Antibody recognition of a carboxypeptidase regulatory-like domain

A phenylalanine in a loop, flanked by serine and proline, was the most distinctive residue of the site studied here. The target was a carboxypeptidase regulatory-like domain-containing protein from Blastopirellula, possibly just one domain of it, and the binder was an antibody Fv. All structures were computed, and each change in binding reflects how a prediction model rated the interface, with nothing measured.

Target sequence: MPKTNFTNRKPLCSAARSSLWVCGLLAFAGCGGSTYDVAPVKGQVTLDGEPIPQTSVMFLPDSGRPAVAITDEQGNYELAYTRDSRGAPPGIYRVEISTAALLSFPKPSDEKFPARYNTETELVYEVKDEINLIDFHLQKK

Starting antibody: VH: EVQLQQSGTVLARPGASVKMSCEASGYSLSNHIVHWVKQRPGQGLEWIGAIKPAFLFVSYIQKFKGKAKLTAVTSTTSVYMELSSLTNEDSAVYYCTLFDNKTGRAYWGQGTLVTVSA VL: EIVLTQSPVTLSVTPGDSVSLSCRASRDIDSYFHWFQQTSHESPRLLIKYATELASGIPSRFSGSGSGTDFTLSINSVETEDFGMYFCQQGYGHLYTFGGGTKLEIK

Predicted structure:
Amino acid sequence: MPKTNFTNRKPLCSAARSSLWVCGLLAFAGCGGSTYDVAPVKGQVTLDGEPIPQTSVMFLPDSGRPAVAITDEQGNYELAYTRDSRGAPPGIYRVEISTAALLSFPKPSDEKFPARYNTETELVYEVKDEINLIDFHLQKK
Amino acid sequence: EVQLQQSGTVLARPGASVKMSCEASGYSLSNHIVHWVKQRPGQGLEWIGAIKPAFLFVSYIQKFKGKAKLTAVTSTTSVYMELSSLTNEDSAVYYCTLFDNKTGRAYWGQGTLVTVSA
Amino acid sequence: EIVLTQSPVTLSVTPGDSVSLSCRASRDIDSYFHWFQQTSHESPRLLIKYATELASGIPSRFSGSGSGTDFTLSINSVETEDFGMYFCQQGYGHLYTFGGGTKLEIK
Repeated sequence: MPKTNFTNRKPLCSAARSSLWVCGLLAFAGCGGSTYDVAPVKGQVTLDGEPIPQTSVMFLPDSGRPAVAITDEQGNYELAYTRDSRGAPPGIYRVEISTAALLSFPKPSDEKFPARYNTETELVYEVKDEINLIDFHLQKK
Repeated sequence: EVQLQQSGTVLARPGASVKMSCEASGYSLSNHIVHWVKQRPGQGLEWIGAIKPAFLFVSYIQKFKGKAKLTAVTSTTSVYMELSSLTNEDSAVYYCTLFDNKTGRAYWGQGTLVTVSA
Repeated sequence: EIVLTQSPVTLSVTPGDSVSLSCRASRDIDSYFHWFQQTSHESPRLLIKYATELASGIPSRFSGSGSGTDFTLSINSVETEDFGMYFCQQGYGHLYTFGGGTKLEIK
């Protein structure tokens, strides 16, 4: 599902050559802009060292669309932003990790992760304008 | 208070497709699982499937795989069900419903009547 | 697919009677089991969740029991608004199913 990678293959400030003489800082202005509209995010979820499959991973921005994933049999995930794009826009996210989030009538025992990782999440991560490898090695206590 | 509003009655011919909606007024569906249920006249309830819009997560009972397609829009105040290759057996009322774990309450739409006739 | 078999198909009673409705699952579903009521021409409503927990706003004359494969809905002193259809539902995992229903009708 990942979109075309917008890797910046332009020579760093080859365009800046045009103004490098005038001002060093302004000489680099021509290299601005983002590499990724939606930056790739991958990683693994473990609880007390055990990879946890079928776990929902939600990256919640301050506003706008969340990015989401469900872990595979090895606890690995790759965020999806839309059906056609994988990752999340660069920015700061609150992250919720939950085994019960995909159940309509969850019992308390269906949630394997402490509330500090989901309903009362303390997880805050930055998605950088690059390929992001973000693991969640979480503890029950 | 959640209120689920479903789209109106559909009259369709065999072989056609129909797409119906379920909309929550003033309530985000993004973190909720919305279920779809079929009820033929004078018959019981059949569970079709469910969607969690924020996750684009969809599940279907085997009978409805390939018959029903659940979708949601980016705004996540509406979810949709499309039924394809309609037959007389698809003539039914179709409900959307969700359970809100925080309130402990279940909410049901009013139902959408689909009538398939030649 | 987990099959739920409800019995009886129909119960005819007089208001004030106490009744029990049965639902049997084709496999052990623990307590991932719920009861719904549907009275004439209205959307269903949740009565009992997790086999035994009374849903919000449901009168205490309704109660549920059972676990595993055998489940019972009890109505102590049936009232006129209780007549209608009752459906059991299982939610073991991601796939849900309903029982065929029991009709509670006035004798």

Residues are numbered sequentially along each chain, and antibody residues are marked heavy or light. In the starting model, the target's F105 lay against heavy F99, light H34 and light Y50. Nearby, the target's S104 and K107 made hydrogen bonds with the antibody, while heavy CDR-H2 reached across the target's strands at S56, M58 and V68.

The first design carried heavy A54->I, in CDR-H2, and predicted affinity rose sharply. Alanine had only grazed the target's M58, P66 and V68, whereas isoleucine rested against M58 and P66. Heavy F55 also gained contact with the target's A101, heavy L56 reached V68, and light H94 formed a hydrogen bond to the backbone of L102. The larger hydrocarbon side chain probably filled spare room over a nonpolar patch. The mutation was kept.

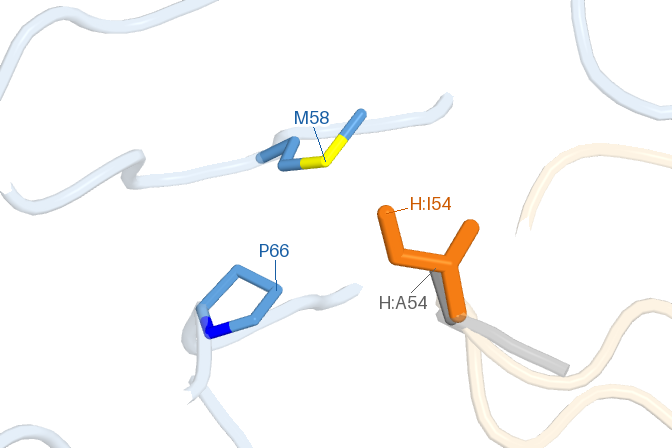
Heavy A54->I beside the target's M58 and P66, with the old side chain in gray, the new one in orange and target residues in blue. Only one of the repeated predictions is pictured each time, with dashes for its possible hydrogen bonds; the text goes by what most predictions agree on, which may be fewer bonds.

Light G93->I, in CDR-L3, made a poorer predicted binder than the best design so far. Glycine had brushed the target's L103, but isoleucine found no lasting partner. Heavy L56 lost the target's V68, and light D30 lost its salt bridge to K107. A branched side chain may have disturbed a loop shape that glycine allowed, so glycine stayed.

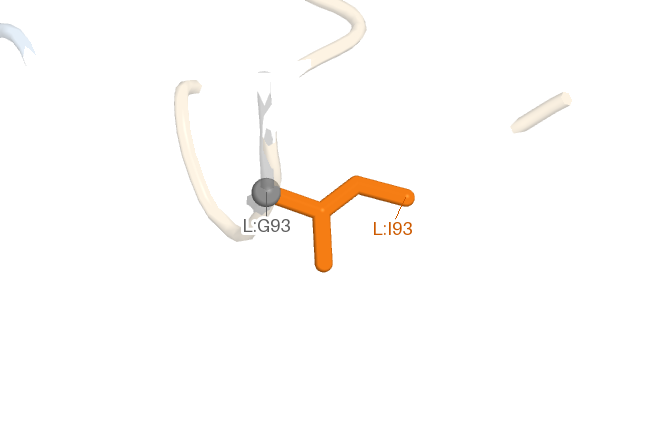
Light G93->I, with no target residue near enough to be drawn.

With light Y50->N, in CDR-L2, the modelled interface improved. Tyrosine had hydrogen-bonded to the backbone of the target's F105, P106 and K107 while lying against F105 and K107. Asparagine retained only the bond to F105 and the contact with K107, but the framework residues light L46 and K49 now touched F105. Removing the bulky ring plausibly let the target's phenylalanine settle further into the light chain. This mutation joined heavy I54 in the best design so far.

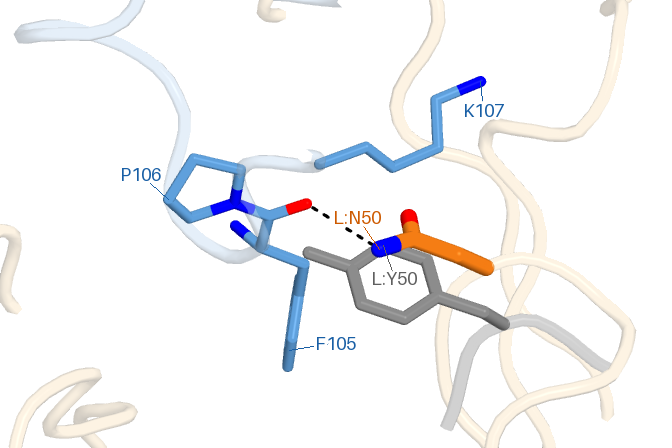
Light Y50->N with the target's F105, P106 and K107.

Heavy K52->R, in CDR-H2, was predicted to diminish binding greatly. Both lysine and arginine donated a hydrogen bond to the backbone of the target's A101, so the visible differences lay around them. Heavy I33 lost the target's L102, heavy I54 moved from M58 to V68, heavy F55 exchanged S56 for A69, and heavy N31 picked up M58. Arginine preserved the charge, but its broader tip seemed to push neighboring side chains out of register. Lysine was retained.

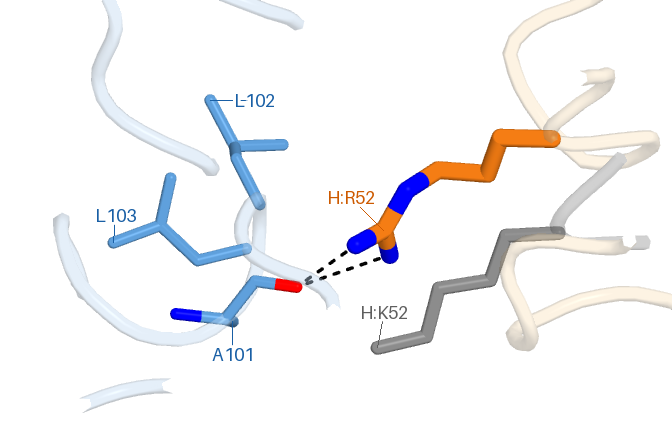
Heavy K52->R next to the target's A101, L102 and L103.

Light Y96->F, in CDR-L3, left predicted affinity essentially unchanged. Removing the hydroxyl ended a hydrogen bond to the target's S104, and the remaining ring leaned against F105 instead. The nonpolar contact may have compensated for the polar one. The mutation was not adopted.

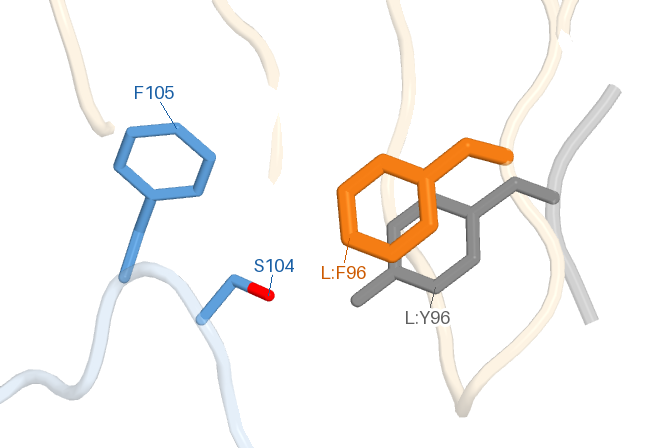
Light Y96->F alongside the target's S104 and F105.

The modelled interface deteriorated with heavy F57->I, in CDR-H2. Phenylalanine had spanned the target's I70 and L102, while isoleucine reached only I70. Heavy I33 lost L102 as well. Heavy F55 traded the target's A101 for A69 and I70, and heavy L56 traded V68 for R83. The ring's reach probably helped hold the target's strand and helix against the antibody together, and phenylalanine stayed.

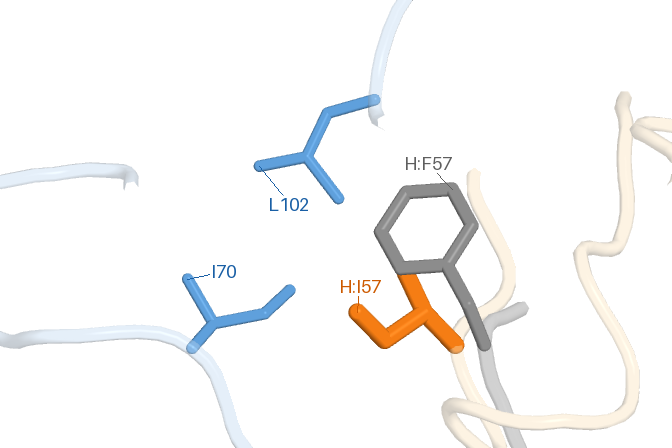
Heavy F57->I with the target's I70 and L102.

Heavy F55->L, also in CDR-H2, was expected to enhance affinity. Leucine kept the ring's contacts with the target's S56, M58, V68 and L102, giving up only A101, and light H94 gained a hydrogen bond to Q54. A smaller, more flexible nonpolar group may have fitted this surface more comfortably, although such similar contacts offered little explanation. The mutation was carried forward with heavy I54 and light N50.

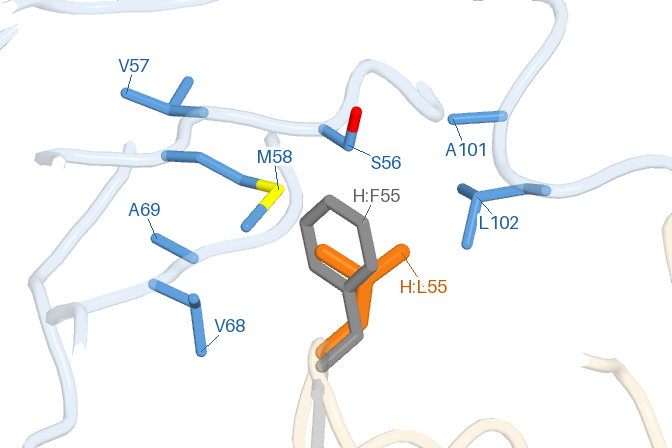
Heavy F55->L among the target's S56, V57, M58, V68, A69, A101 and L102.

Heavy F99->Y, in CDR-H3, was neither a better nor a poorer predicted binder than the best design so far. Either ring sat against the target's F105, and the added hydroxyl found no partner on the target. It was apparently tolerated without contributing, so phenylalanine remained.

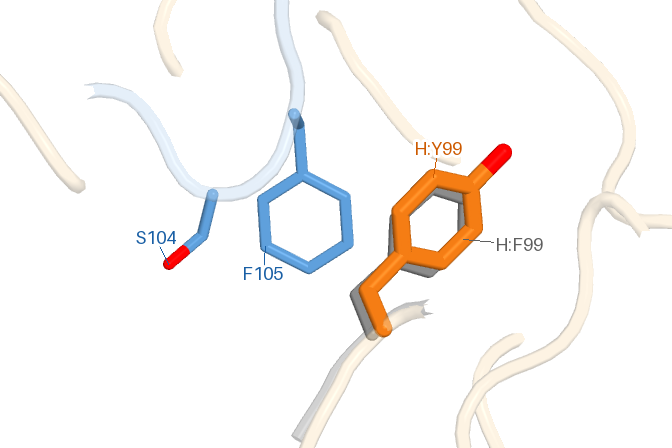
Heavy F99->Y near the target's S104 and F105.

After light H94->T, in CDR-L3, the modelled interface held about steady. Histidine had lain against the target's Q54 and L102, with hydrogen bonds to Q54 and to the L102 backbone. Threonine scarcely reached Q54. The contacts did not explain why this loss cost so little, though bonds that replace equally good bonds to water often bring little net benefit. Histidine was left in place.

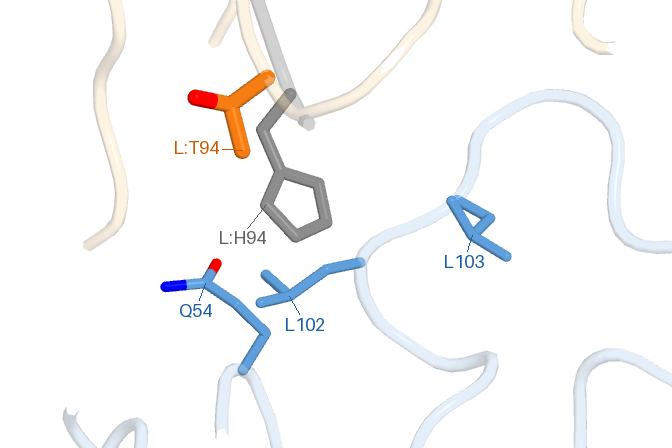
Light H94->T with the target's Q54, L102 and L103.

Predicted affinity fell with heavy I33->Y, in CDR-H1. Tyrosine maintained isoleucine's contacts with the target's L102, L103 and S104 and added a hydrogen bond to the L102 backbone. However, heavy L55 came away from the target's S56, M58 and V68. The large ring may have acted as a wedge, gaining a local bond while lifting CDR-H2 off the strands. Isoleucine was kept.

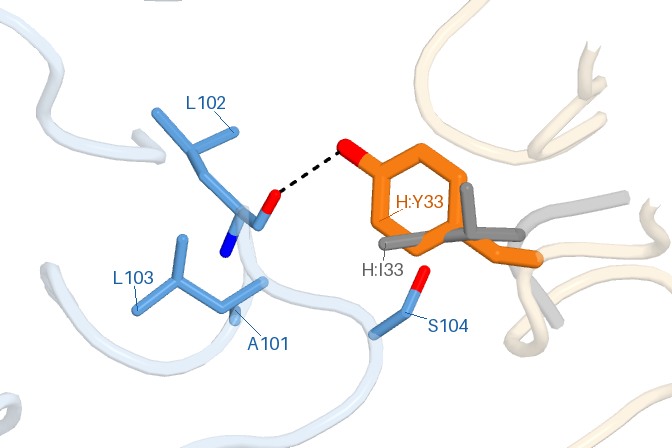
Heavy I33->Y beside the target's A101, L102, L103 and S104.

Light Y32->P, in CDR-L1, was expected to reduce affinity. Tyrosine had lain along the target's K107 and D110 and hydrogen-bonded to D110, whereas proline made only glancing contact with L103. Light H94 gained the target's L103 but lost its bond to Q54, heavy I33 lost S104, and heavy K69 came near the like-charged R83. Proline had neither the reach nor the hydroxyl to serve the charged pair, and it may also have distorted the loop. The mutation was dropped.

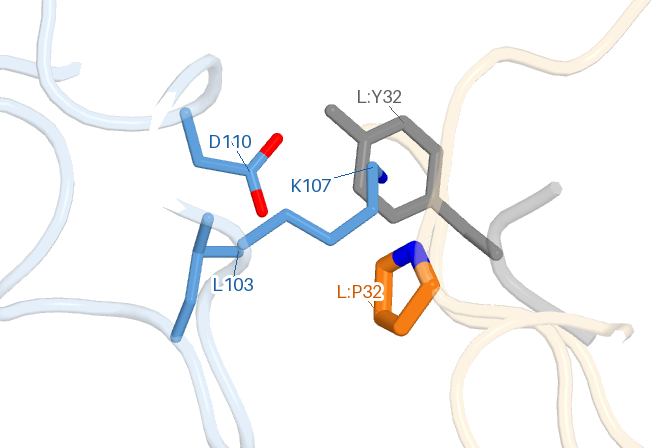
Light Y32->P with the target's L103, K107 and D110.

Heavy N101->K, in CDR-H3, made no appreciable difference to predicted binding. Asparagine had rested on the target's P106, which lysine hardly met, and light Y32 lost its contact with K107. These contacts seemed to matter little, and the new charge gained no partner on the target. Asparagine stayed.

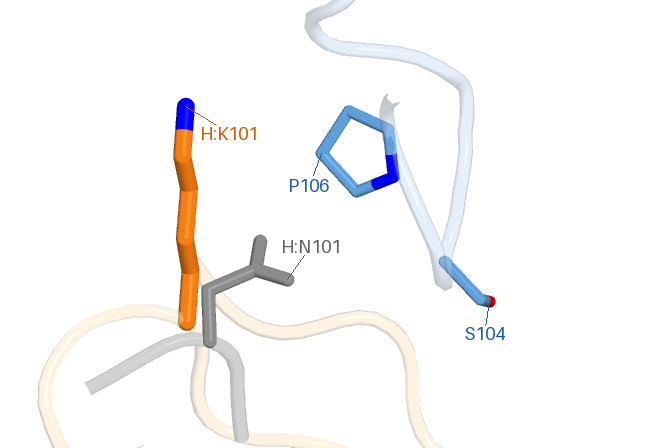
Heavy N101->K near the target's S104 and P106.

Heavy F99->M, in CDR-H3, yielded a poorer predicted binder. Methionine still touched the target's F105 and added S104, while heavy N101 gained F105 and heavy I33 lost S104. Since tyrosine had been tolerated here, the likely requirement was a flat, rigid aromatic ring facing the target's own, which a flexible thioether could not supply. Phenylalanine was again retained.

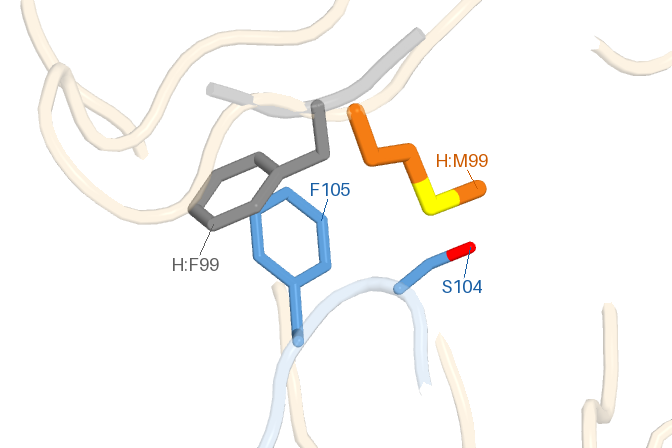
Heavy F99->M alongside the target's S104 and F105.

With light N50->L, in CDR-L2, predicted affinity stayed roughly level. Leucine replaced the hydrogen bond to the target's F105 backbone with a nonpolar contact to that residue, and it still touched K107. Light S31 lost its bond to K107, and heavy K69 approached the target's similarly charged R83. That asparagine and leucine did about equally well suggested that being smaller than tyrosine mattered more than polarity. Asparagine remained.

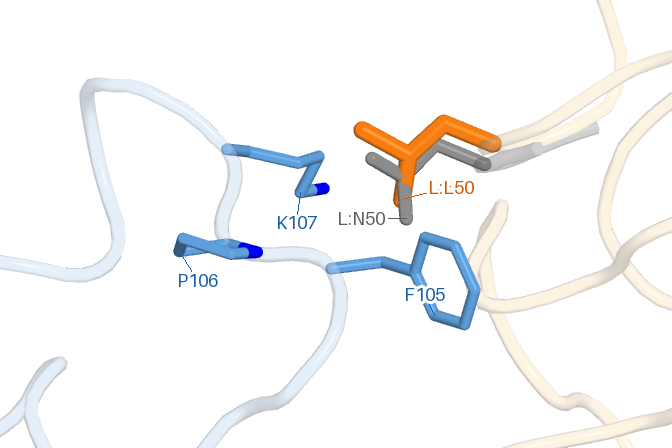
Light N50->L with the target's F105, P106 and K107.

Under heavy L56->E, in CDR-H2, the modelled interface deteriorated severely. Leucine had covered the target's V68, A80 and T82. Glutamate abandoned these for a salt bridge with R65, and heavy L55 and F57 both lost the target's L102. An ion pair was apparently poor compensation for disrupting the nonpolar cluster, and the mutation was discarded.

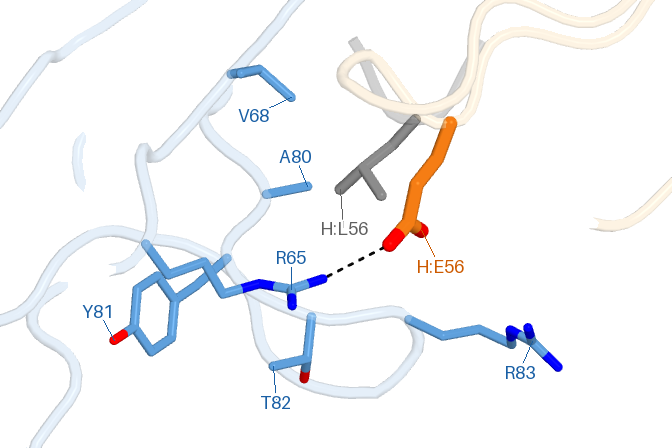
Heavy L56->E among the target's R65, V68, A80, Y81, T82 and R83.

The best design overall combined heavy A54->I, light Y50->N and heavy F55->L. It was a far better predicted binder than the starting antibody, and its interface was modelled with confidence.

Final antibody: VH: EVQLQQSGTVLARPGASVKMSCEASGYSLSNHIVHWVKQRPGQGLEWIGAIKPILLFVSYIQKFKGKAKLTAVTSTTSVYMELSSLTNEDSAVYYCTLFDNKTGRAYWGQGTLVTVSA VL: EIVLTQSPVTLSVTPGDSVSLSCRASRDIDSYFHWFQQTSHESPRLLIKNATELASGIPSRFSGSGSGTDFTLSINSVETEDFGMYFCQQGYGHLYTFGGGTKLEIK

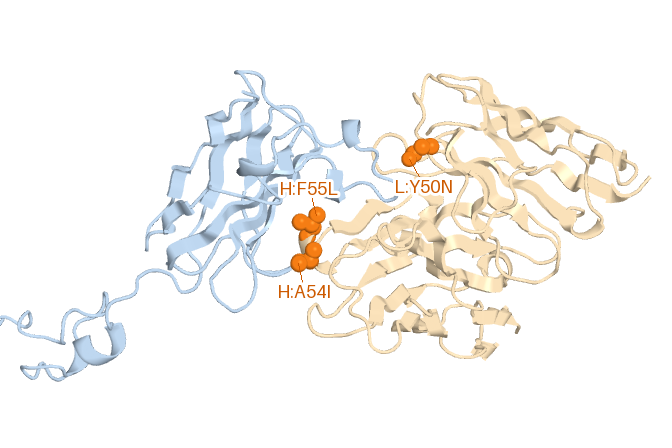
The final complex, with the target in pale blue, the antibody in pale orange and the side chains that differ from the start as orange spheres.

Taken together, the predictions favored a closely fitted nonpolar CDR-H2 over the target's M58, V68, I70 and L102, with isoleucine at heavy 54, leucine at heavy 55 and 56, and phenylalanine at heavy 57. Beside it, they preferred lysine at heavy 52 for the target's A101 backbone and the compact isoleucine at heavy 33 for L102 through S104. The target's F105 was best served by an aromatic ring at heavy 99 and a medium-sized side chain, polar or not, at light 50. Tyrosine at light 32 suited the target's K107 and D110, while light 94, light 96 and heavy 101 tolerated the replacements tried.

The predictions disfavored extra bulk at heavy 33, heavy 52 and light 93, loss of the ring at heavy 57, heavy 99 or light 32, and a negative charge at heavy 56. A new hydrogen bond or salt bridge did not pay in these models when it came at the expense of the nonpolar fit.